# Substitutions in a nanobody against UPF0250 protein E6R10_10365

The target was the UPF0250 protein E6R10_10365 from Betaproteobacteria.

Target sequence: MQASRARWRSRCTAGTSSSRTRSCAVADESAKQQETLLEFPCDFPVKIMGLAGNDLAQAVLTVVARHDPDFDGATMEMRASSGGKYVSLTCTVKATSKPQLDALYMELTAHPLVKIVL

Starting nanobody, numbered sequentially along the chain: QVQLQESGGGLVQAGGSLRLSCTTSGRTSSIYAISWFRQAPGEEREFVGAIHLILETIYYADSVKGRFTISRDNAKNTFYLQMNSLKTEDTAVYYCAAMALYGSGSGGYDEYWGQGTQVTVSS

Co-folded model of the target and the binder:
């Protein structure tokens, strides 16, 4: 069931100690109030949306590989909008720092095929 | 679980303004992005704009840039879509959607959608 898989909780939900495998998930409101207290390194879901077409997926893979060289393109998820006009791609990337994550988002946002990066 | 409720829709004359609200409740601390979409009769749902709360980035569709503004009120867990210089082609049901990270999970997120609010722009 695809919906169930999309809602699976992380396998890393256990430890709360400072661990390099700690989730990037926002755990409480105080972390949000400080704008970003992500603990790096972590796995972060990057959602990219653009108009339907195969060119978007290749463009996104190329950009993602520059910022996460170990990214496995086979793990990229693709979903069409209900009407098929848009496609969304989800890349779970290894985020190693805020500057690296910011640089990835800036390059994705600048790409002509990319409409939204969330 | 996250719940979203849109409000502020209605009838407005072309050239007018309207402010929509998206009030969030439930596990709101997990929300990392809020998006606005709209759907006119017989058309596909269309992106309007979004705010990414971690990267502090706001996006707008080309058709609304310069006329629509997204903002938030953290004290009320509410996001706004200010719509100015409205045109008849802006007539649609407007939806907000939230992307929320799993708790301390890695790589996963859920999407939550409101029920929508009707905006009608008359000439």
């Amino acid at each position: 069931m695809q919906a169930s898989r999309a809602r699976w909780r992380s396998r890393c939900t256990a430890g709360t100690s400072s661990s390099r495998t700690r989730s990037c998930a926002v755990a409480d409101e105080s972390a949000k109030q400080q704008e970003t207290l992500l603990e790096f390194p972590c796995d972060f879901p990057v959602k990219i949306m653009g108009l339907a077409g195969n060119d978007l997926a290749q463009a996104v893979l190329t950009v993602v590989a520059r910022h996460d060289p170990d990214f496995d393109g086979a793990t990229m998820e693709m979903r069409a909008s209900s009407g098929g006009k848009y496609v969304s791609l989800t890349c779970t990337v290894k985020a190693t720092s805020k500057p690296q994550l910011d640089a990835l988002y800036m390059e994705l946002t600048a790409h002509p095929l990319v409409k939204i990066v969330l | 679980q996250v719940q979203l409720q849109e409000s502020g829709g209605g009838l407005v004359q072309a050239g007018g303004s309207l402010r929509l609200s998206c009030t969030t409740s439930g596990r709101t601390s997990s929300i990392y992005a809020i998006s606005w979409f709209r759907q006119a009769p017989g058309e596909e749902r269309e992106f309007v704009g979004a705010i990414h709360l971690i990267l502090e980035t706001i996006y707008y569709a080309d058709s609304v840039k310069g006329r629509f503004t997204i903002s938030r009120d953290n004290a009320k867990n509410t996001f706004y879509l200010q719509m100015n210089s409205l045109k008849t082609e802006d007539t649609a049901v407007y939806y907000c959607a939230a992307m929320a990270l799993y708790g301390s999970g890695s790589g996963g997120y859920d999407e939550y959608w409101g029920q929508g609010t009707q905006v009608t722009v008359s000439s």

All structures were computer models, and the binding outcomes were predicted from them, not measured.

1. When L55M was modeled, the complex with the target was stabilized. In the binder's CDR2, leucine had rested against target Y105. Methionine kept that contact and also reached target L101, a turn away on the same helix, probably because it is longer and more flexible. The binder also shifted: its A50 met target L118, its own L101 met target F44, and its E44 moved from target G83 to S82. This mutant became the parent, the best design so far and the basis for further changes.

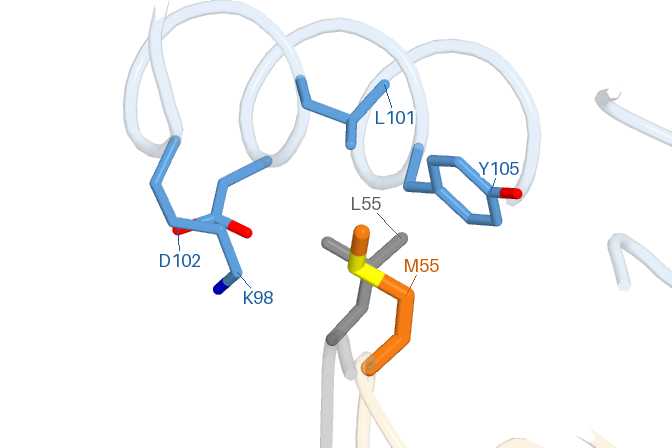
L55M near target K98, L101, D102 and Y105, with the old side chain gray, the new one orange and target residues blue. Each close-up shows one of several predicted models, with close polar atoms joined by dashes; the text counts only contacts that most of the models share.

2. G26I was flagged for a possible loss of predicted affinity. Neither residue at this CDR1 position made a lasting contact with the target, so direct contacts did not explain the result. The binder adopted a different pose, perhaps because glycine had allowed a loop shape that isoleucine could not. The parent was kept.

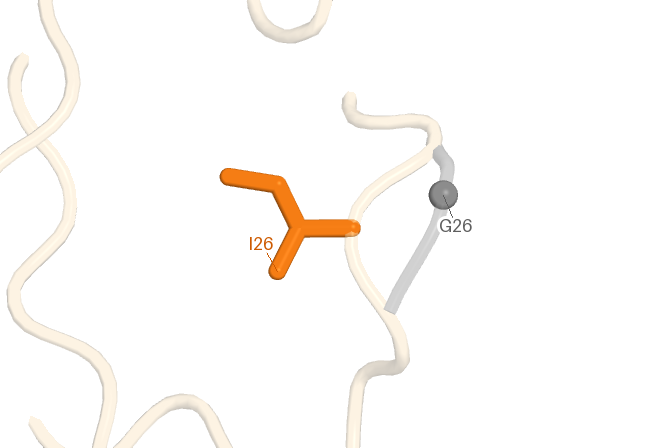
G26I, with the old binder laid onto the new pose and no target residue close enough to draw.

3. In predicted binding, the M55D mutant was severely impaired. Methionine had lain against target L101 and Y105, whereas the aspartate mutant could not be placed on the target with confidence. A short, charged side chain is costly to bury and probably could not cover this largely nonpolar patch. M55 was retained.

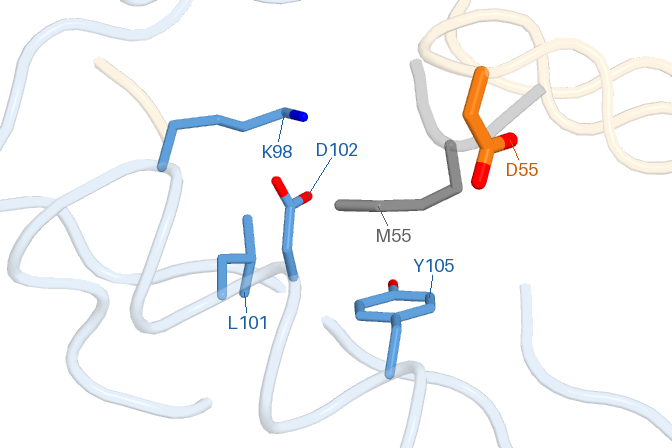
M55D laid onto the parent's pose, near target K98, L101, D102 and Y105.

4. Against the target, the R27I mutant was predicted to perform on par with the parent. The pose shifted, but neither arginine nor isoleucine engaged the target consistently. The positive charge at this CDR1 position therefore seemed dispensable, and the change was not carried forward.

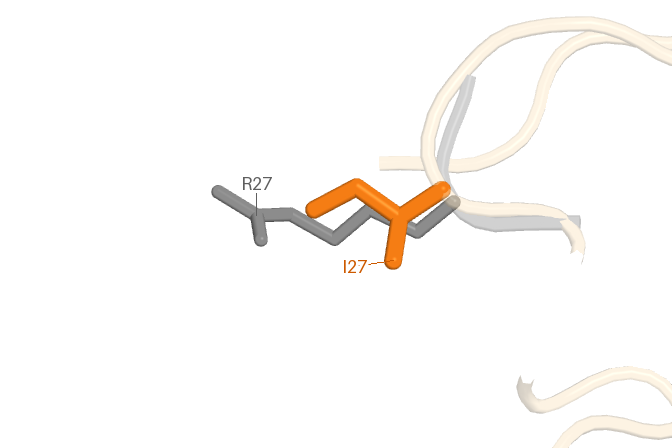
R27I, with the old binder laid onto the new pose and no target residue close enough to draw.

5. When R27F was modeled, the stability of the complex was essentially unaffected. Phenylalanine found no steady partner either. As the binder shifted, its M55 gained a contact with target K98 and its E44 lost one with target S82. Position 27 thus appeared to tolerate charged, branched and aromatic side chains alike, and R27 stayed.

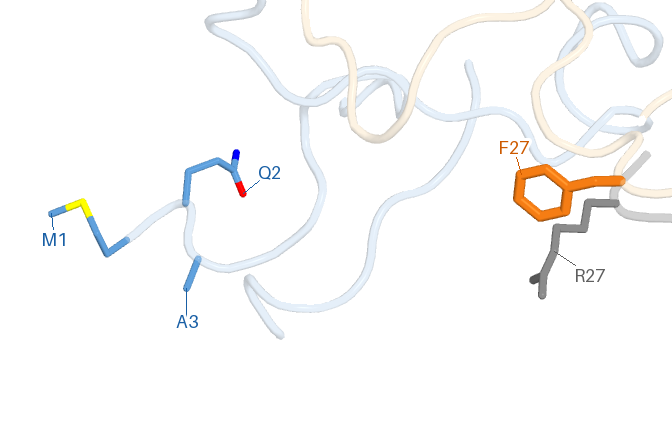
R27F, shown with target M1, Q2 and A3.

6. Y102E registered as probably neutral for predicted affinity. In the parent, this CDR3 tyrosine had no persistent contact with the target, and glutamate made none. The binder moved and its E44 again left target S82, which suggested that this contact mattered little. The change was set aside.

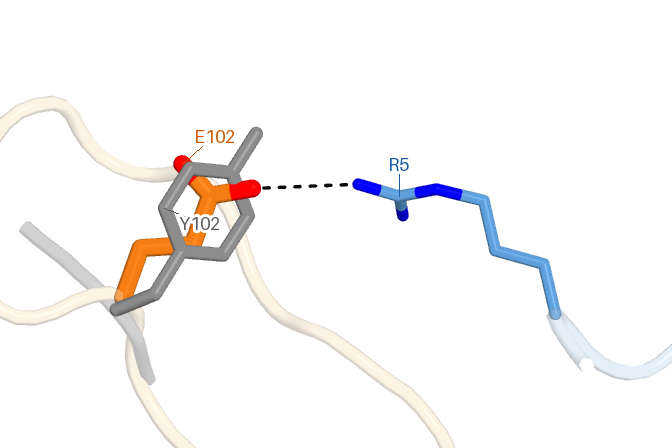
Y102E near target R5, with the old binder laid onto the new pose.

7. In predicted binding, the L101T mutant was impaired. The binder's L101, in CDR3, had nestled against F44 and P45 on a target strand, and threonine held on to neither. In the shifted pose, binder Y32 also lost target F44, although binder Y109 gained target T90. The smaller, more polar threonine probably covered the two nonpolar rings less well, and the parent kept its leucine.

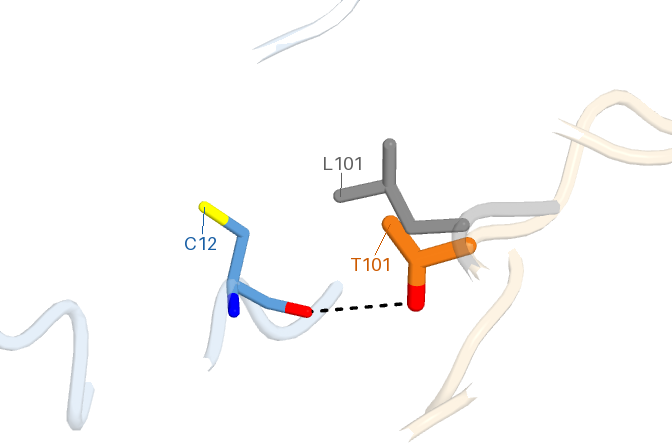
L101T near target C12, with the old binder laid onto the new pose.

8. The G105E mutant was predicted to bind about as well as the parent. This CDR3 glycine had only grazed target C42 and D43, and after a shift in pose the glutamate had no regular partner. There was apparently little to lose here, and G105 was retained.

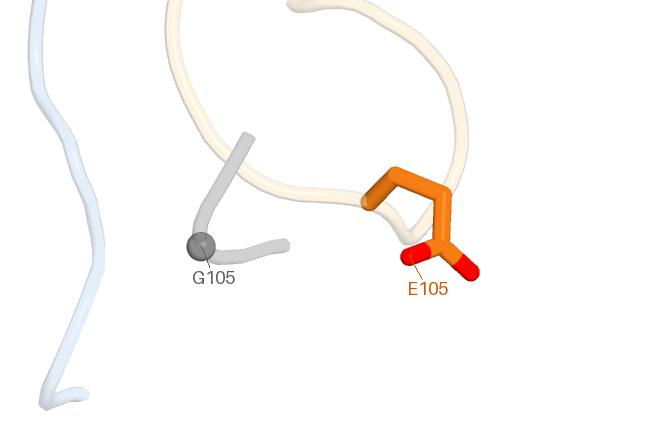
G105E, with the old binder laid onto the new pose and no target residue close enough to draw.

9. Modeling S29Y left the complex about as stable as before. Serine in CDR1 had brushed target L37, and in the shifted pose tyrosine brushed target Q34 instead. The large ring seemed to remain at the rim of the interface, where extra size added little. The parent stood.

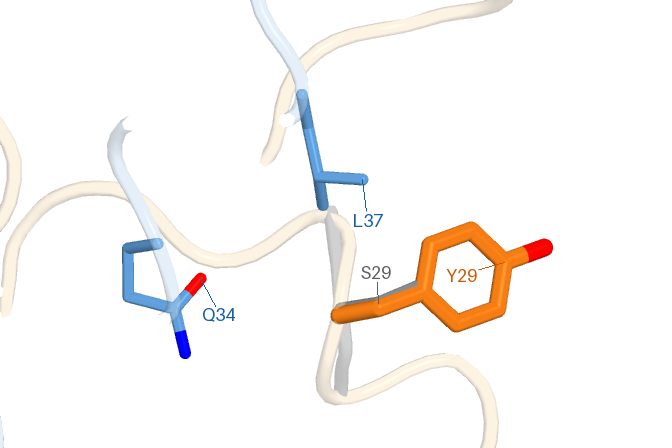
S29Y near target Q34 and L37, with the old binder laid onto the new pose.

10. A50L was flagged for a possible large loss of predicted affinity. The methyl group of this CDR2 alanine had sat directly against target L118, and with leucine no reliable pose emerged. Both residues are nonpolar, so the likeliest cause was size: the space beside L118 appeared too tight for leucine. A50 was kept.

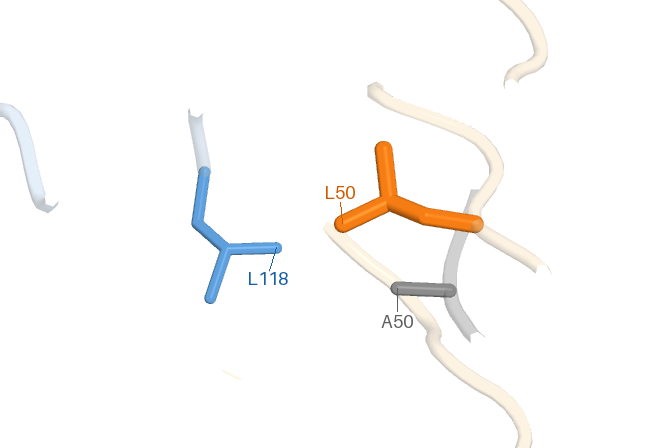
A50L beside target L118.

11. In predicted binding, the S30R mutant was improved. The binder's serine, in CDR1, had made no sustained contact, while arginine lightly touched target L37 in a shifted pose. Arginine's long aliphatic stem can lie against a leucine, but so faint a contact did not fully explain the gain. This mutant, carrying L55M/S30R, became the parent.

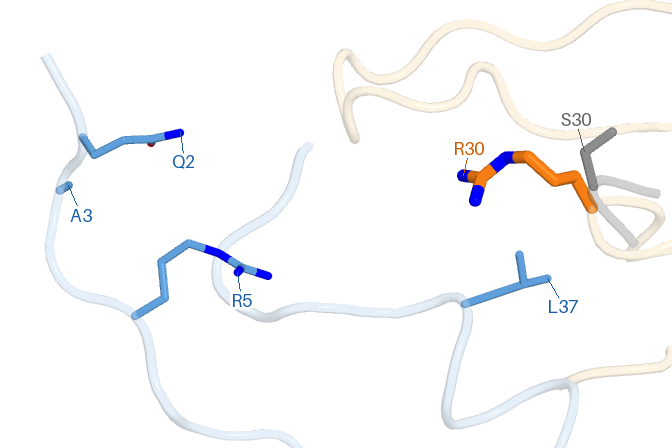
S30R, shown with target Q2, A3, R5 and L37.

12. Against the target, the A33V mutant was predicted to perform better than the parent. Alanine at this CDR1 position had no steady partner, whereas valine, with a shift in pose, settled against target L118. Its two additional methyl groups probably filled a nonpolar gap. Added bulk near L118 was thus favored at position 33, which had fallen short of it, but not at position 50, which already touched it. The parent now carried L55M/S30R/A33V.

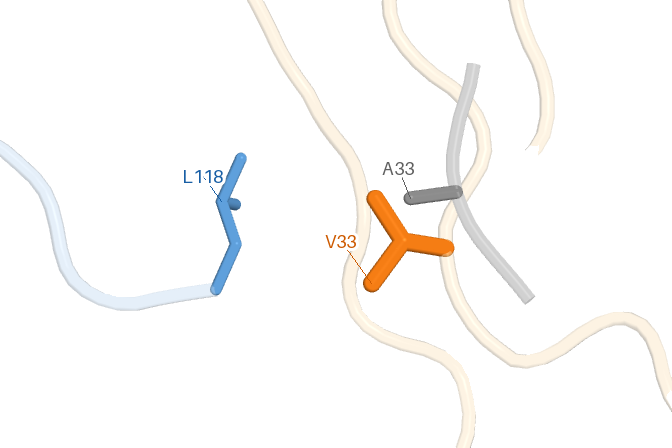
A33V beside target L118.

13. When E56V was modeled, the stability of the complex hardly changed. The CDR2 glutamate had leaned on target A31, and valine made no lasting contact. With the shift in pose, binder E44 also parted from target S82 and binder I54 from target Q34. These contacts seemed to contribute little, and the change was not adopted.

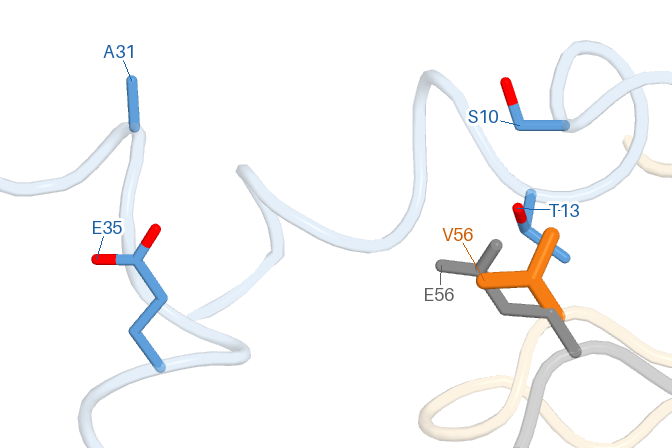
E56V, shown with target S10, T13, A31 and E35.

14. M55D, made this time in the newer parent, was flagged for a possible severe drop in predicted affinity. Methionine had by now spanned target L101, D102 and Y105, and aspartate again gave no dependable pose. Besides removing nonpolar packing, it may have been repelled by target D102. The gains at binder positions 30 and 33 did not compensate, and M55 stayed.

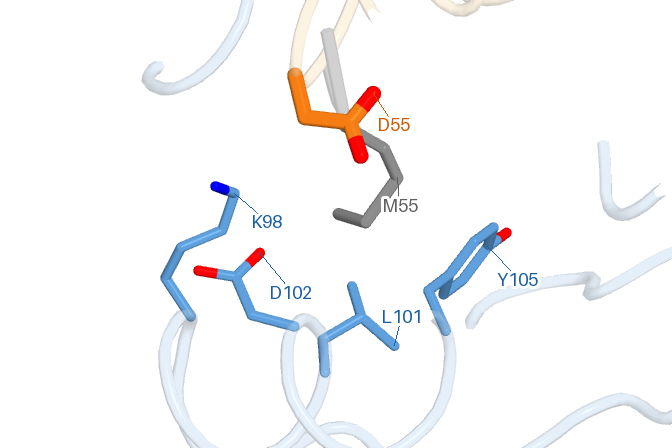
M55D laid onto the newer parent's pose, near target K98, L101, D102 and Y105.

15. In predicted binding, the S35T mutant was essentially unchanged. The pose shifted, but serine and threonine at this CDR1 position both only skimmed target L118. The extra methyl group apparently neither crowded the target nor added useful packing, and the parent was kept.

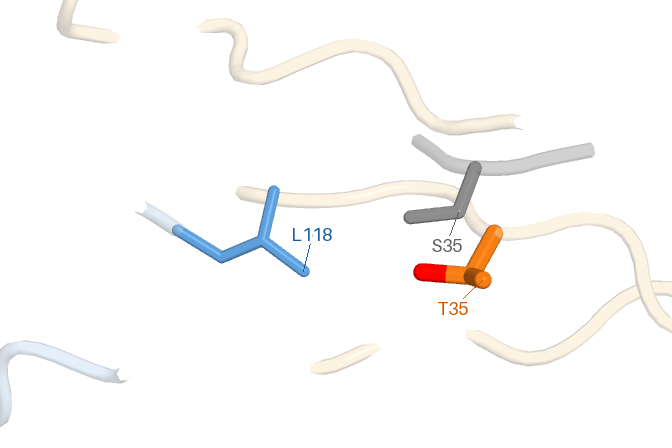
S35T beside target L118.

The best design overall was L55M/S30R/A33V. It was predicted to bind far better than the starting nanobody, and its interface was modeled with confidence.

Final sequence: QVQLQESGGGLVQAGGSLRLSCTTSGRTSRIYVISWFRQAPGEEREFVGAIHLIMETIYYADSVKGRFTISRDNAKNTFYLQMNSLKTEDTAVYYCAAMALYGSGSGGYDEYWGQGTQVTVSS

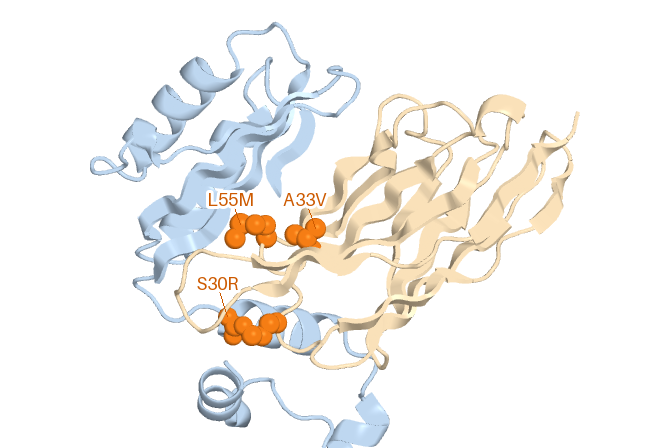
The final complex, with the target pale blue, the binder pale orange and the side chains changed by L55M/S30R/A33V as orange spheres.

The predictions favored close nonpolar packing on three parts of the target. On the strand from I116 to L118, binder V33, H52, Y59 and M99 gathered around L118, and binder F47 covered I116. On the helix bearing target L101 and Y105, the long, flexible methionine was the best residue tried at binder position 55. Around target L37, F44 and P45, the packing came mainly from binder Y32, I54 and L101. Arginine was preferred to serine at nearby binder position 30, for less clear reasons.

Polar contacts completed the final model, although no mutant tested them directly. Binder H52 hydrogen-bonded to target Y105, binder Y59 to target T109 and the V117 backbone, and binder E44 to target S82 and the G83 backbone. Binder G107 paired backbone to backbone with target D43, while binder D62 and E111 formed salt bridges with target K115 and K47, respectively.

For a binder in this pose, the predictions favored a small side chain at position 50, a modestly larger nonpolar one at 33, and longer nonpolar ones at 55 and 101. They argued against aspartate at 55, leucine at 50, threonine at 101 and isoleucine in place of G26.